Designing a nanobody against THEM4

A tryptophan stands out among the charged side chains on one β-sheet face of the target, the acyl-coenzyme A thioesterase THEM4 from Lachnospiraceae. The binder is a 118-residue nanobody, numbered sequentially rather than by an antibody scheme.

Target sequence: MTEKVQFKHCFVCGPENPIGLHVPIEEGDKKAWCRWTAGEDFAGYTNVLHGGIMASIMDDLMAHATYSLGIEVVTAHLEMDYKSPAYIGDELDCEAHVTDVGKGRSMRLEGTIYCGDRLVVQARSVMVIVAHFGEDKK

Starting nanobody: QVQLQESGGGLVQAGGSLRLSCAASGYLESFSRVGWYRQAPGKEREFVAAIYISGSTEYADSVKGRFTISRDNAKNTVYLQMNSLKPEDTAVYYCAAGRFPYLRKEYWGQGTQVTVSS

This is the structural model for those sequences.
Amino acid sequence: MTEKVQFKHCFVCGPENPIGLHVPIEEGDKKAWCRWTAGEDFAGYTNVLHGGIMASIMDDLMAHATYSLGIEVVTAHLEMDYKSPAYIGDELDCEAHVTDVGKGRSMRLEGTIYCGDRLVVQARSVMVIVAHFGEDKK
Amino acid sequence: QVQLQESGGGLVQAGGSLRLSCAASGYLESFSRVGWYRQAPGKEREFVAAIYISGSTEYADSVKGRFTISRDNAKNTVYLQMNSLKPEDTAVYYCAAGRFPYLRKEYWGQGTQVTVSS
């Protein structure tokens, strides 16, 4: 069994961050996903979820999508296309997956956020490999 | 309610081509991924190709270079162009649509038979 990578104070998924989103992220082979309900404290304009909160969720999901490859990444580029608004109380279905495992140190990913059948966000990123889990001696 | 209907199957000689269509009664944009799968008699269903809402594609190794998946958003339809067909490609081909959290519960078409004679 591979030990699960966990960053306890991550703003998005960290269980020990008292001001964090506490998103329960699930992982598969080169993919990650979550379901999260937009809380009142994360509003931008009245009743509207802040777009930056959705960007933070996508960024973290895209990192989690790489963990099955045994790597740790940092974000070099993130694009967010906001297709429709998300509102406080919306239940968001979020996913990310690796689209290109290139040569060298970079990778490409994509992701989406839906509320029911409505596309809220379409995203893509470039991640840079900064470490390999399991190859470190100590 | 989304319903998927495959068409374009049939009998073709080895080396020939077919184009399969998957038409949806609902909006295909409500799904992050649409794919083609196939099942030959006595075998398990296997992945063939998929296209994401972004336009990114995935292919099984056995069909790379011979099959091309595409989508036409205006017609709400996904296509599978199958070239250089081999007898090993004989199967029932299924279209499926889903979202990542809902992949356990995907919408599936009824299937279309493709038979490649030698």
């Amino acid at each position: 069994m591979t030990e699960k990578v966990q960053f306890k104070h991550c703003f998005v998924c960290g269980p020990e961050n008292p001001i964090g989103l506490h998103v329960p992220i699930e992982e598969g082979d080169k993919k990650a996903w979550c379901r999260w309900t937009a809380g009142e404290d994360f509003a931008g304009y009245t009743n509207v979820l802040h777009g930056g909160i959705m960007a933070s969720i996508m960024d973290d999901l895209m990192a989690h999508a790489t963990y099955s490859l045994g790597i740790e990444v940092v974000t070099a580029h993130l694009e967010m296309d906001y297709k429709s608004p998300a509102y406080i109380g919306d239940e968001l279905d979020c996913e990310a997956h690796v689209t290109d495992v290139g040569k060298g140190r970079s990778m490409r990913l994509e992701g989406t956020i839906y509320c029911g059948d409505r596309l809220v966000v379409q995203a893509r990123s470039v991640m840079v490999i900064v470490a390999h889990f399991g190859e470190d001696k100590k | 309610q989304v319903q998927l209907q495959e068409s374009g199957g049939g009998l073709v000689q080895a080396g020939g081509s077919l184009r399969l269509s998957c038409a949806a009664s609902g909006y295909l944009e409500s799904f992050s991924r649409v794919g083609w799968y196939r099942q030959a008699p006595g075998k398990e269903r296997e992945f063939v190709a998929a296209i994401y809402i972004s336009g990114s594609t995935e292919y099984a190794d056995s069909v790379k270079g011979r099959f091309t998946i595409s989508r036409d958003n205006a017609k709400n339809t996904v296509y599978l162009q199958m070239n250089s067909l081999k007898p090993e490609d004989t199967a029932v081909y299924y279209c499926a649509a889903g979202r990542f959290p809902y992949l356990r519960k995907e919408y599936w078409g009824q299937g279309t038979q493709v038979t490649v004679s030698s």

However plausible, the structures and binding effects here are computed, not measured. Each trial changes the parent, meaning the best design so far.

Trial 1 is P101A in CDR3. The starting nanobody has no reliable pose, so Pro101 has no assignable contacts. The predicted effect on binding: probable improvement. The nanobody now settles on the sheet, with Ala101 against target Trp33. Proline restricts the backbone and lacks an amide hydrogen, so removing it may let the loop fit the target's strands. P101A is kept.

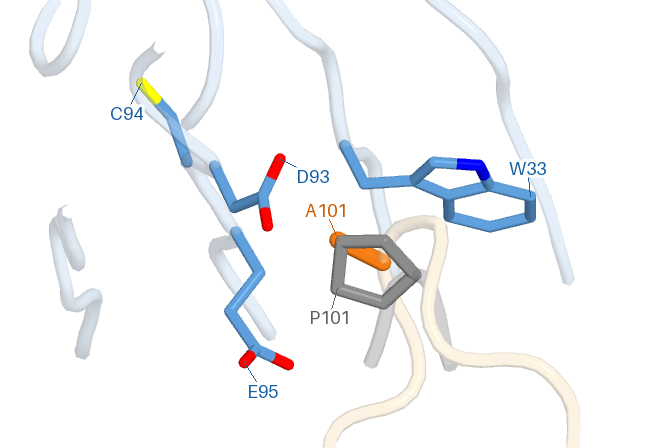
P101A near target Trp33 and Glu95, with the old side chain gray, the new one orange and target residues blue. The close-ups each come from a single predicted structure, whose polar contacts are dashed; the description keeps to bonds found in a majority of the models.

Trial 2 is S32A+R99E. In CDR1, Ser32 hydrogen-bonds to target Glu95; in CDR3, Arg99 lies against target Tyr114 and hydrogen-bonds to the Gly116 backbone. In this variant, predicted recognition of the target is poorer than in the parent. No dependable pose remains. Losing the hydroxyl could be responsible, as could bringing a carboxylate to an acidic surface. The parent stays.

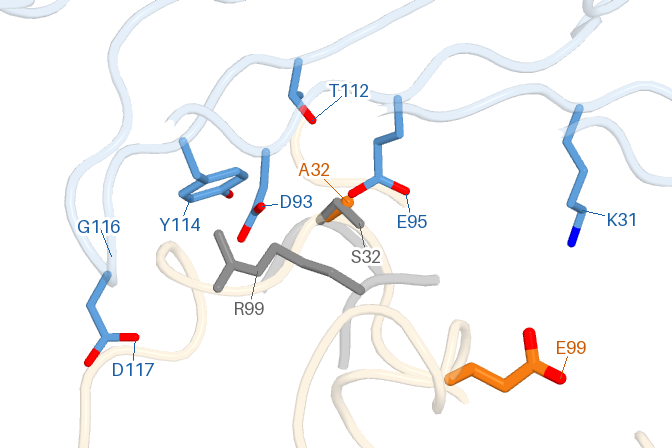
S32A+R99E laid onto the parent's pose, near target Glu95, Tyr114 and Gly116.

Trial 3 is S30R+Y52W. Ser30 in CDR1 touches target Asp117 and hydrogen-bonds to its backbone, while Tyr52 in CDR2 rests on target His97. As modelled, the mutant looks like an improvement. Arg30 trades the hydrogen bond for a salt bridge with Asp117, and Trp52 meets His97 with a broader ring. Either could help, and both are carried forward.

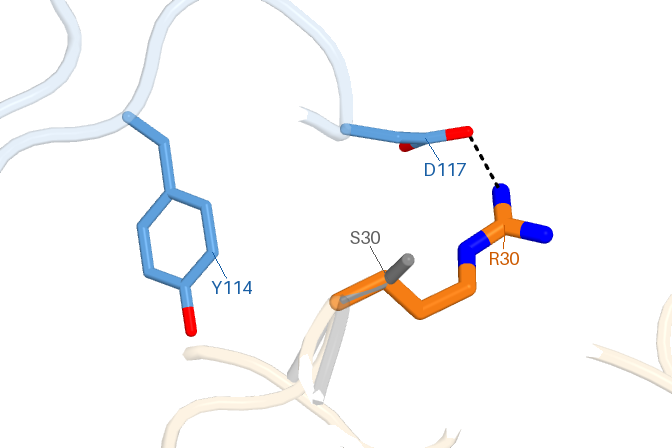
S30R beside target Tyr114 and Asp117.

Trial 4 is I53S+R99Y. Ile53 in CDR2 only grazes target Thr112, Tyr114, Leu119 and Gln122; Arg99 holds target Tyr114 and Gly116. Next to the parent, the variant is predicted to bind far worse. It cannot be placed reliably and is dropped. Tyrosine probably cannot reproduce arginine's charge and hydrogen bonding, though losing the hydrophobic Ile53 may also matter.

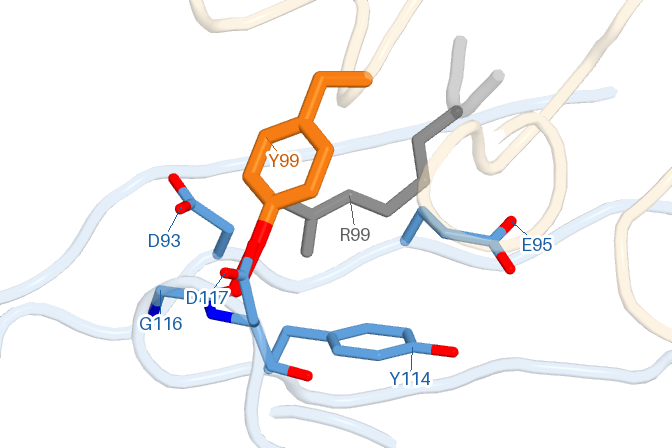
R99Y among target Asp93, Tyr114, Gly116 and Asp117.

Trial 5 is F100I in CDR3. Phe100 sits against target Lys31, Trp33 and Glu95, and its backbone hydrogen-bonds to Glu95. Introduced into the parent, F100I produces a computed gain in binding. Ile100 keeps those contacts. Elsewhere, binder Arg99 gains a salt bridge with target Asp93, while binder Ala101 loses a backbone hydrogen bond to Glu95. The smaller, branched side chain may let the loop shift favorably. F100I is kept.

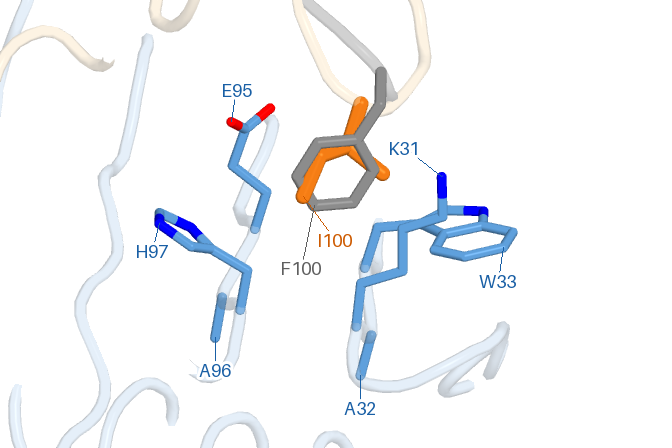
F100I beside target Lys31, Trp33 and Glu95.

Trial 6 is S32I, replacing the serine that hydrogen-bonds to target Glu95. The predicted effect on binding: probable impairment, and a large one. The pose becomes uncertain. Isoleucine's side chain cannot donate that bond and puts hydrophobic bulk beside a carboxylate, which likely explains the loss. Ser32 stays.

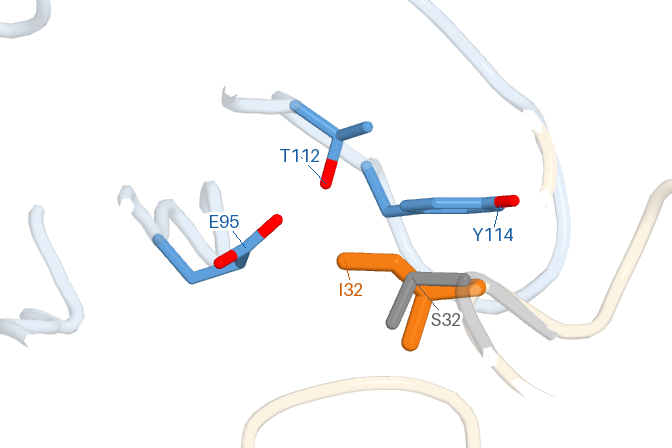
S32I near target Glu95, Thr112 and Tyr114.

Trial 7 is F31G+I100V. Phe31 in CDR1 just brushes target Tyr114, and Ile100 contacts target Lys31, Trp33 and Glu95. Modelled recognition is much poorer than in the parent, with no convincing pose. Glycine may loosen CDR1, and valine may be too short to pack well, but the effects cannot be separated. Neither change is kept.

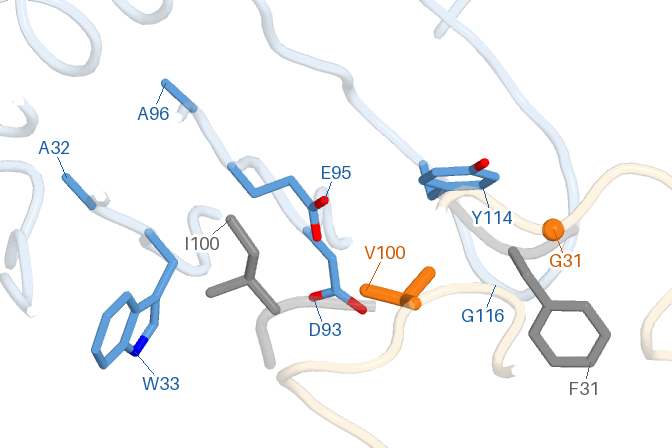
F31G+I100V laid onto the parent's pose, near target Trp33, Glu95 and Tyr114.

Trial 8 is R30N, replacing the arginine paired with target Asp117. In the prediction, this mutant looks like a step backward. Asn30 still touches Asp117 but forms no salt bridge, suggesting that charge contributes more here than contact alone. Arg30 stays.

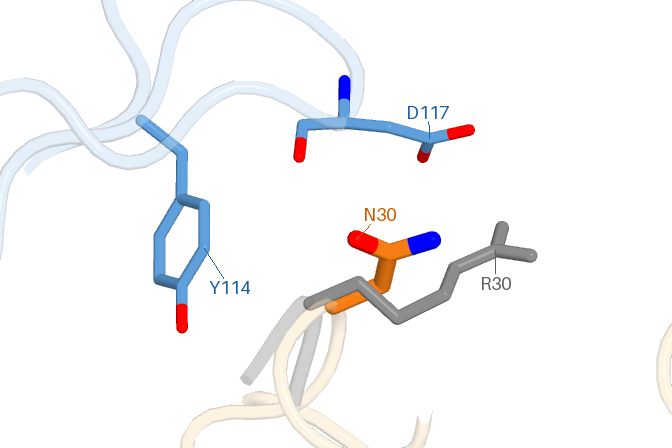
R30N beside target Tyr114 and Asp117.

Trial 9 is S32I+R99A. Ser32 bonds to target Glu95, while Arg99 engages target Asp93, Tyr114 and Gly116. Next to the parent, the variant is expected to bind far worse. It has no trustworthy pose and is dropped. S32I alone already causes a large predicted loss, so this says little about R99A.

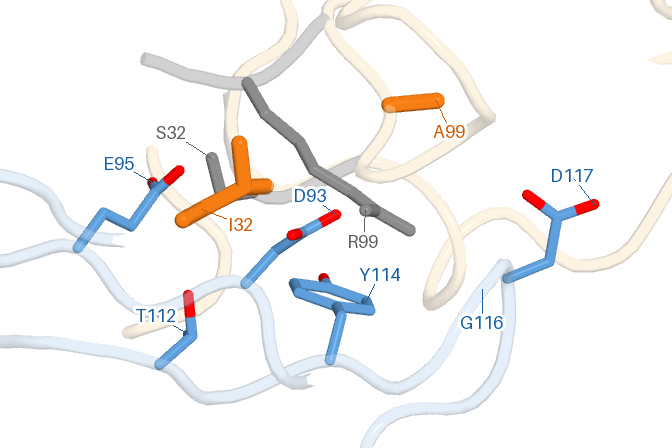
S32I+R99A laid onto the parent's pose, near target Asp93, Glu95 and Tyr114.

Trial 10 is W52L+S54R in CDR2. Trp52 leans on target His97, and Ser54 touches and hydrogen-bonds to target Glu110. Introduced into the parent, the pair produces a large computed loss in binding. The pose is unresolved. Leucine gives up the aromatic face, and arginine may be too long for the serine's place despite complementing Glu110 in charge. The parent stays.

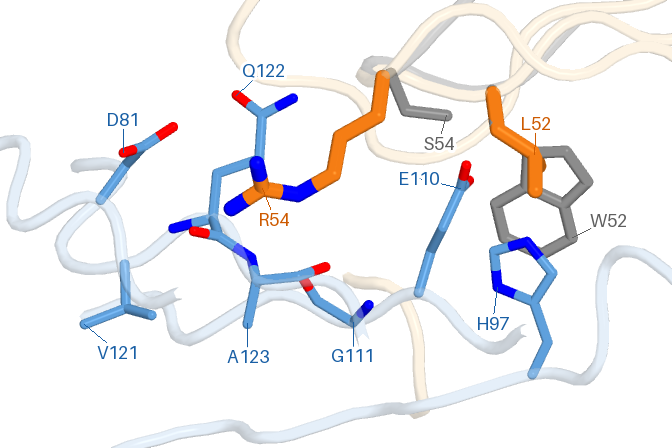
W52L+S54R laid onto the parent's pose, near target His97 and Glu110.

Trial 11 is Y102R+L103P in CDR3. Tyr102 lies across target Trp33, Cys34, Arg35 and Asp93 and hydrogen-bonds to the Arg35 backbone; Leu103 has no lasting target contact. The predicted effect on binding: probable improvement. Arg102 gives up most of tyrosine's contacts but forms a salt bridge with Asp93, despite the like charge of Arg35 nearby. Binder Ala101 now touches Asp93 and recovers its backbone bond to target Glu95. Pro103 makes no consistent contact. The new charge pair, a loop stiffened by proline, or both may explain the gain. Both changes are carried forward.

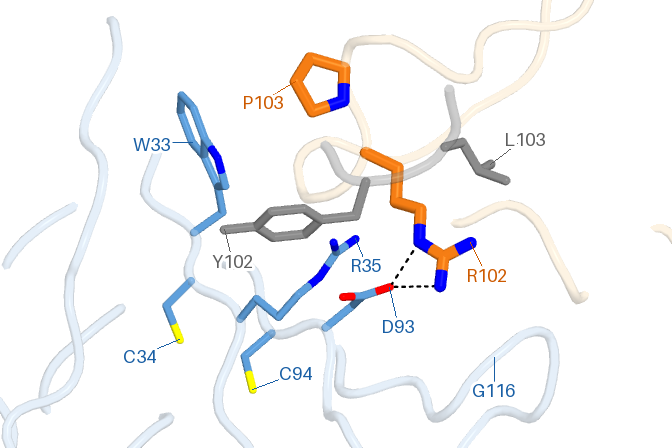
Y102R+L103P near target Trp33, Arg35 and Asp93.

Trial 12 is I100F+R102N. Ile100 now contacts target His97 as well as Lys31, Trp33 and Glu95, and Arg102 pairs with target Asp93. Predicted recognition is poorer than in the parent. Phe100 misses His97, and Asn102 replaces the salt bridge with a hydrogen bond. Binder Arg99 loses a salt bridge it makes in the parent with target Asp117, and binder Arg104 approaches the positive target Arg35. These costs seem to outweigh a new backbone bond from binder Phe31 to target Tyr114 and new packing of binder Ala101 against Glu95. Neither change is kept.

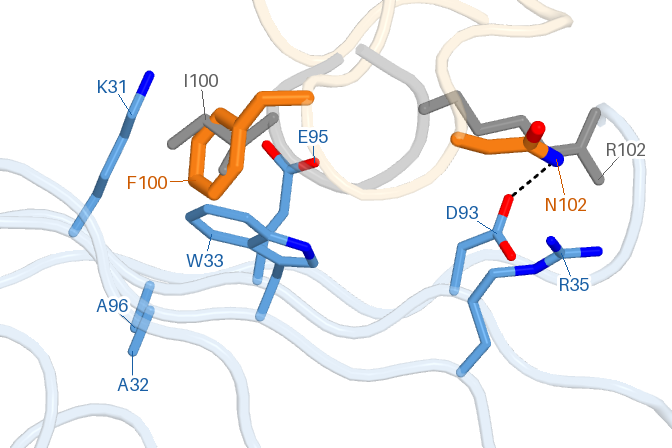
I100F+R102N near target Trp33, Arg35, Asp93 and Glu95.

Trial 13 is E29R+S32F in CDR1. The Glu29 backbone hydrogen-bonds to target Tyr114, and Ser32 bonds to target Glu95. As modelled, the mutant looks like a long step backward, and it finds no settled pose. Phenylalanine plausibly shares isoleucine's problem of bulk without a hydroxyl, though the charge reversal may contribute. The parent stays.

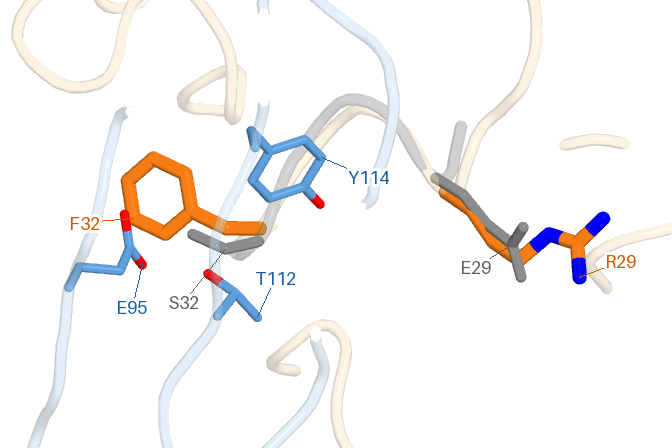
E29R+S32F laid onto the parent's pose, near target Glu95, Thr112 and Tyr114.

Trial 14 is R30G+S32P, replacing the partners of target Asp117 and Glu95, respectively. Next to the parent, the variant is predicted to bind worse. Gly30 only skims target Tyr114 and Asp117, and Pro32 rests on Tyr114 without bonding to Glu95. Binder Arg99 also loses its bridge to Asp117. Binder Arg102 gains contact with target Arg35 and a salt bridge with target Glu91, apparently too little to compensate. The variant is dropped.

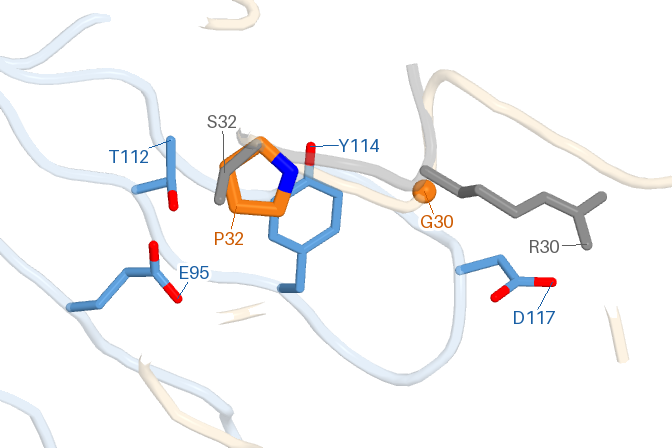
R30G+S32P near target Glu95, Tyr114 and Asp117.

Trial 15 is E29I. Glu29 reaches target Tyr114 only through its backbone. Introduced into the parent, E29I produces a large computed loss in binding, leaving no reliable pose. The contacts do not explain this, since isoleucine has the same backbone groups. Glu29 stays.

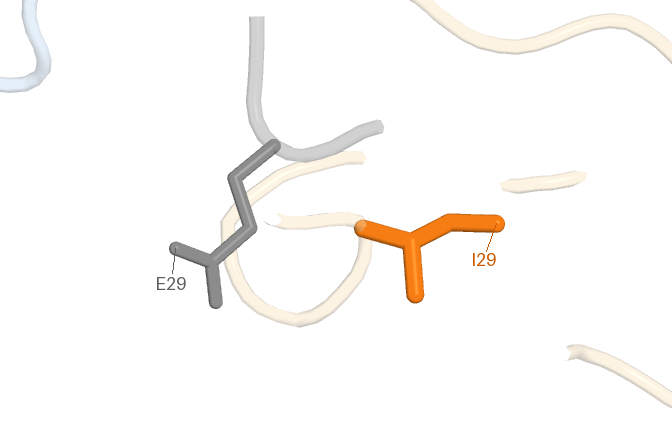
E29I, with no target residue close enough to be drawn.

Trial 16 is S54D+S56R. Both CDR2 serines hydrogen-bond to target Glu110. The predicted effect on binding: probable severe impairment. No clear pose emerges. Asp54 would likely repel Glu110, and Arg56 may not fit where a short hydroxyl does. Neither change is kept.

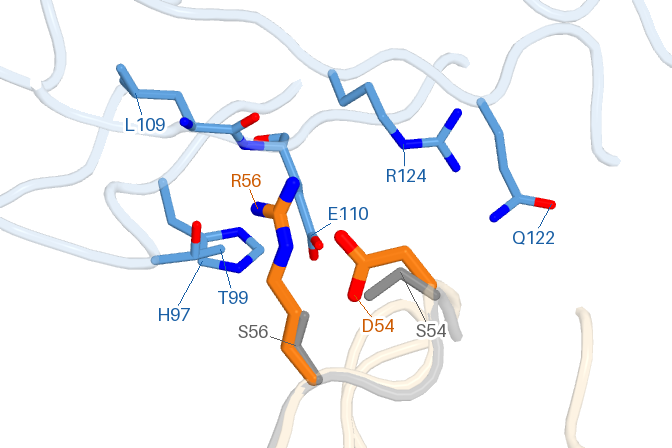
S54D+S56R laid onto the parent's pose, near target His97, Glu110 and Arg124.

The best design overall comes from trial 11 and carries S30R+Y52W+F100I+P101A+Y102R+L103P. It is predicted to bind far better than the start, with a confidently modelled interface.

Final nanobody: QVQLQESGGGLVQAGGSLRLSCAASGYLERFSRVGWYRQAPGKEREFVAAIWISGSTEYADSVKGRFTISRDNAKNTVYLQMNSLKPEDTAVYYCAAGRIARPRKEYWGQGTQVTVSS

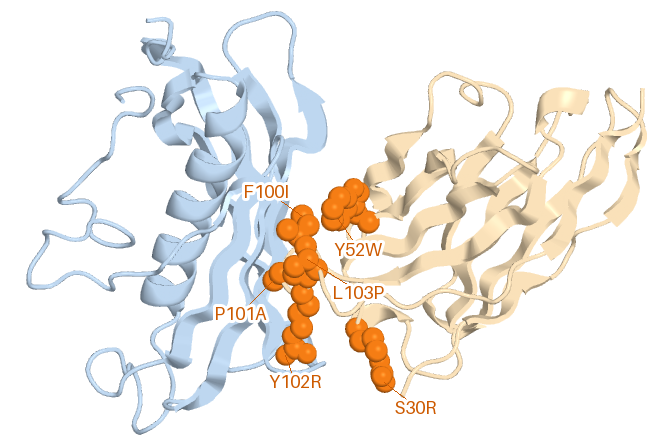
The final complex, with the target pale blue, the binder pale orange and side chains that differ from the start as orange spheres.

Against this target, the predictions favor arginines facing the aspartates: binder Arg30 at target Asp117, Arg102 at target Asp93, and Arg99 reaching both while lying against target Tyr114. Beside target Trp33 they favor compact hydrophobic residues, binder Ile100 and Ala101, whose backbones hydrogen-bond to target Glu95. The favored design also places an aromatic residue, Trp52, on target His97, and small hydroxyls at the glutamates: binder Ser32 at Glu95, and Ser54 and Ser56 at target Glu110.

On the binder, single changes argue against proline at 101, phenylalanine at 100, asparagine at 30, and isoleucine at 29 or 32. Paired changes caution, less specifically, against replacing Arg99, stripping the side chain from Phe31, or putting charged residues in place of the CDR2 serines. Added positive charge appears to help only where it has room to reach an acidic partner.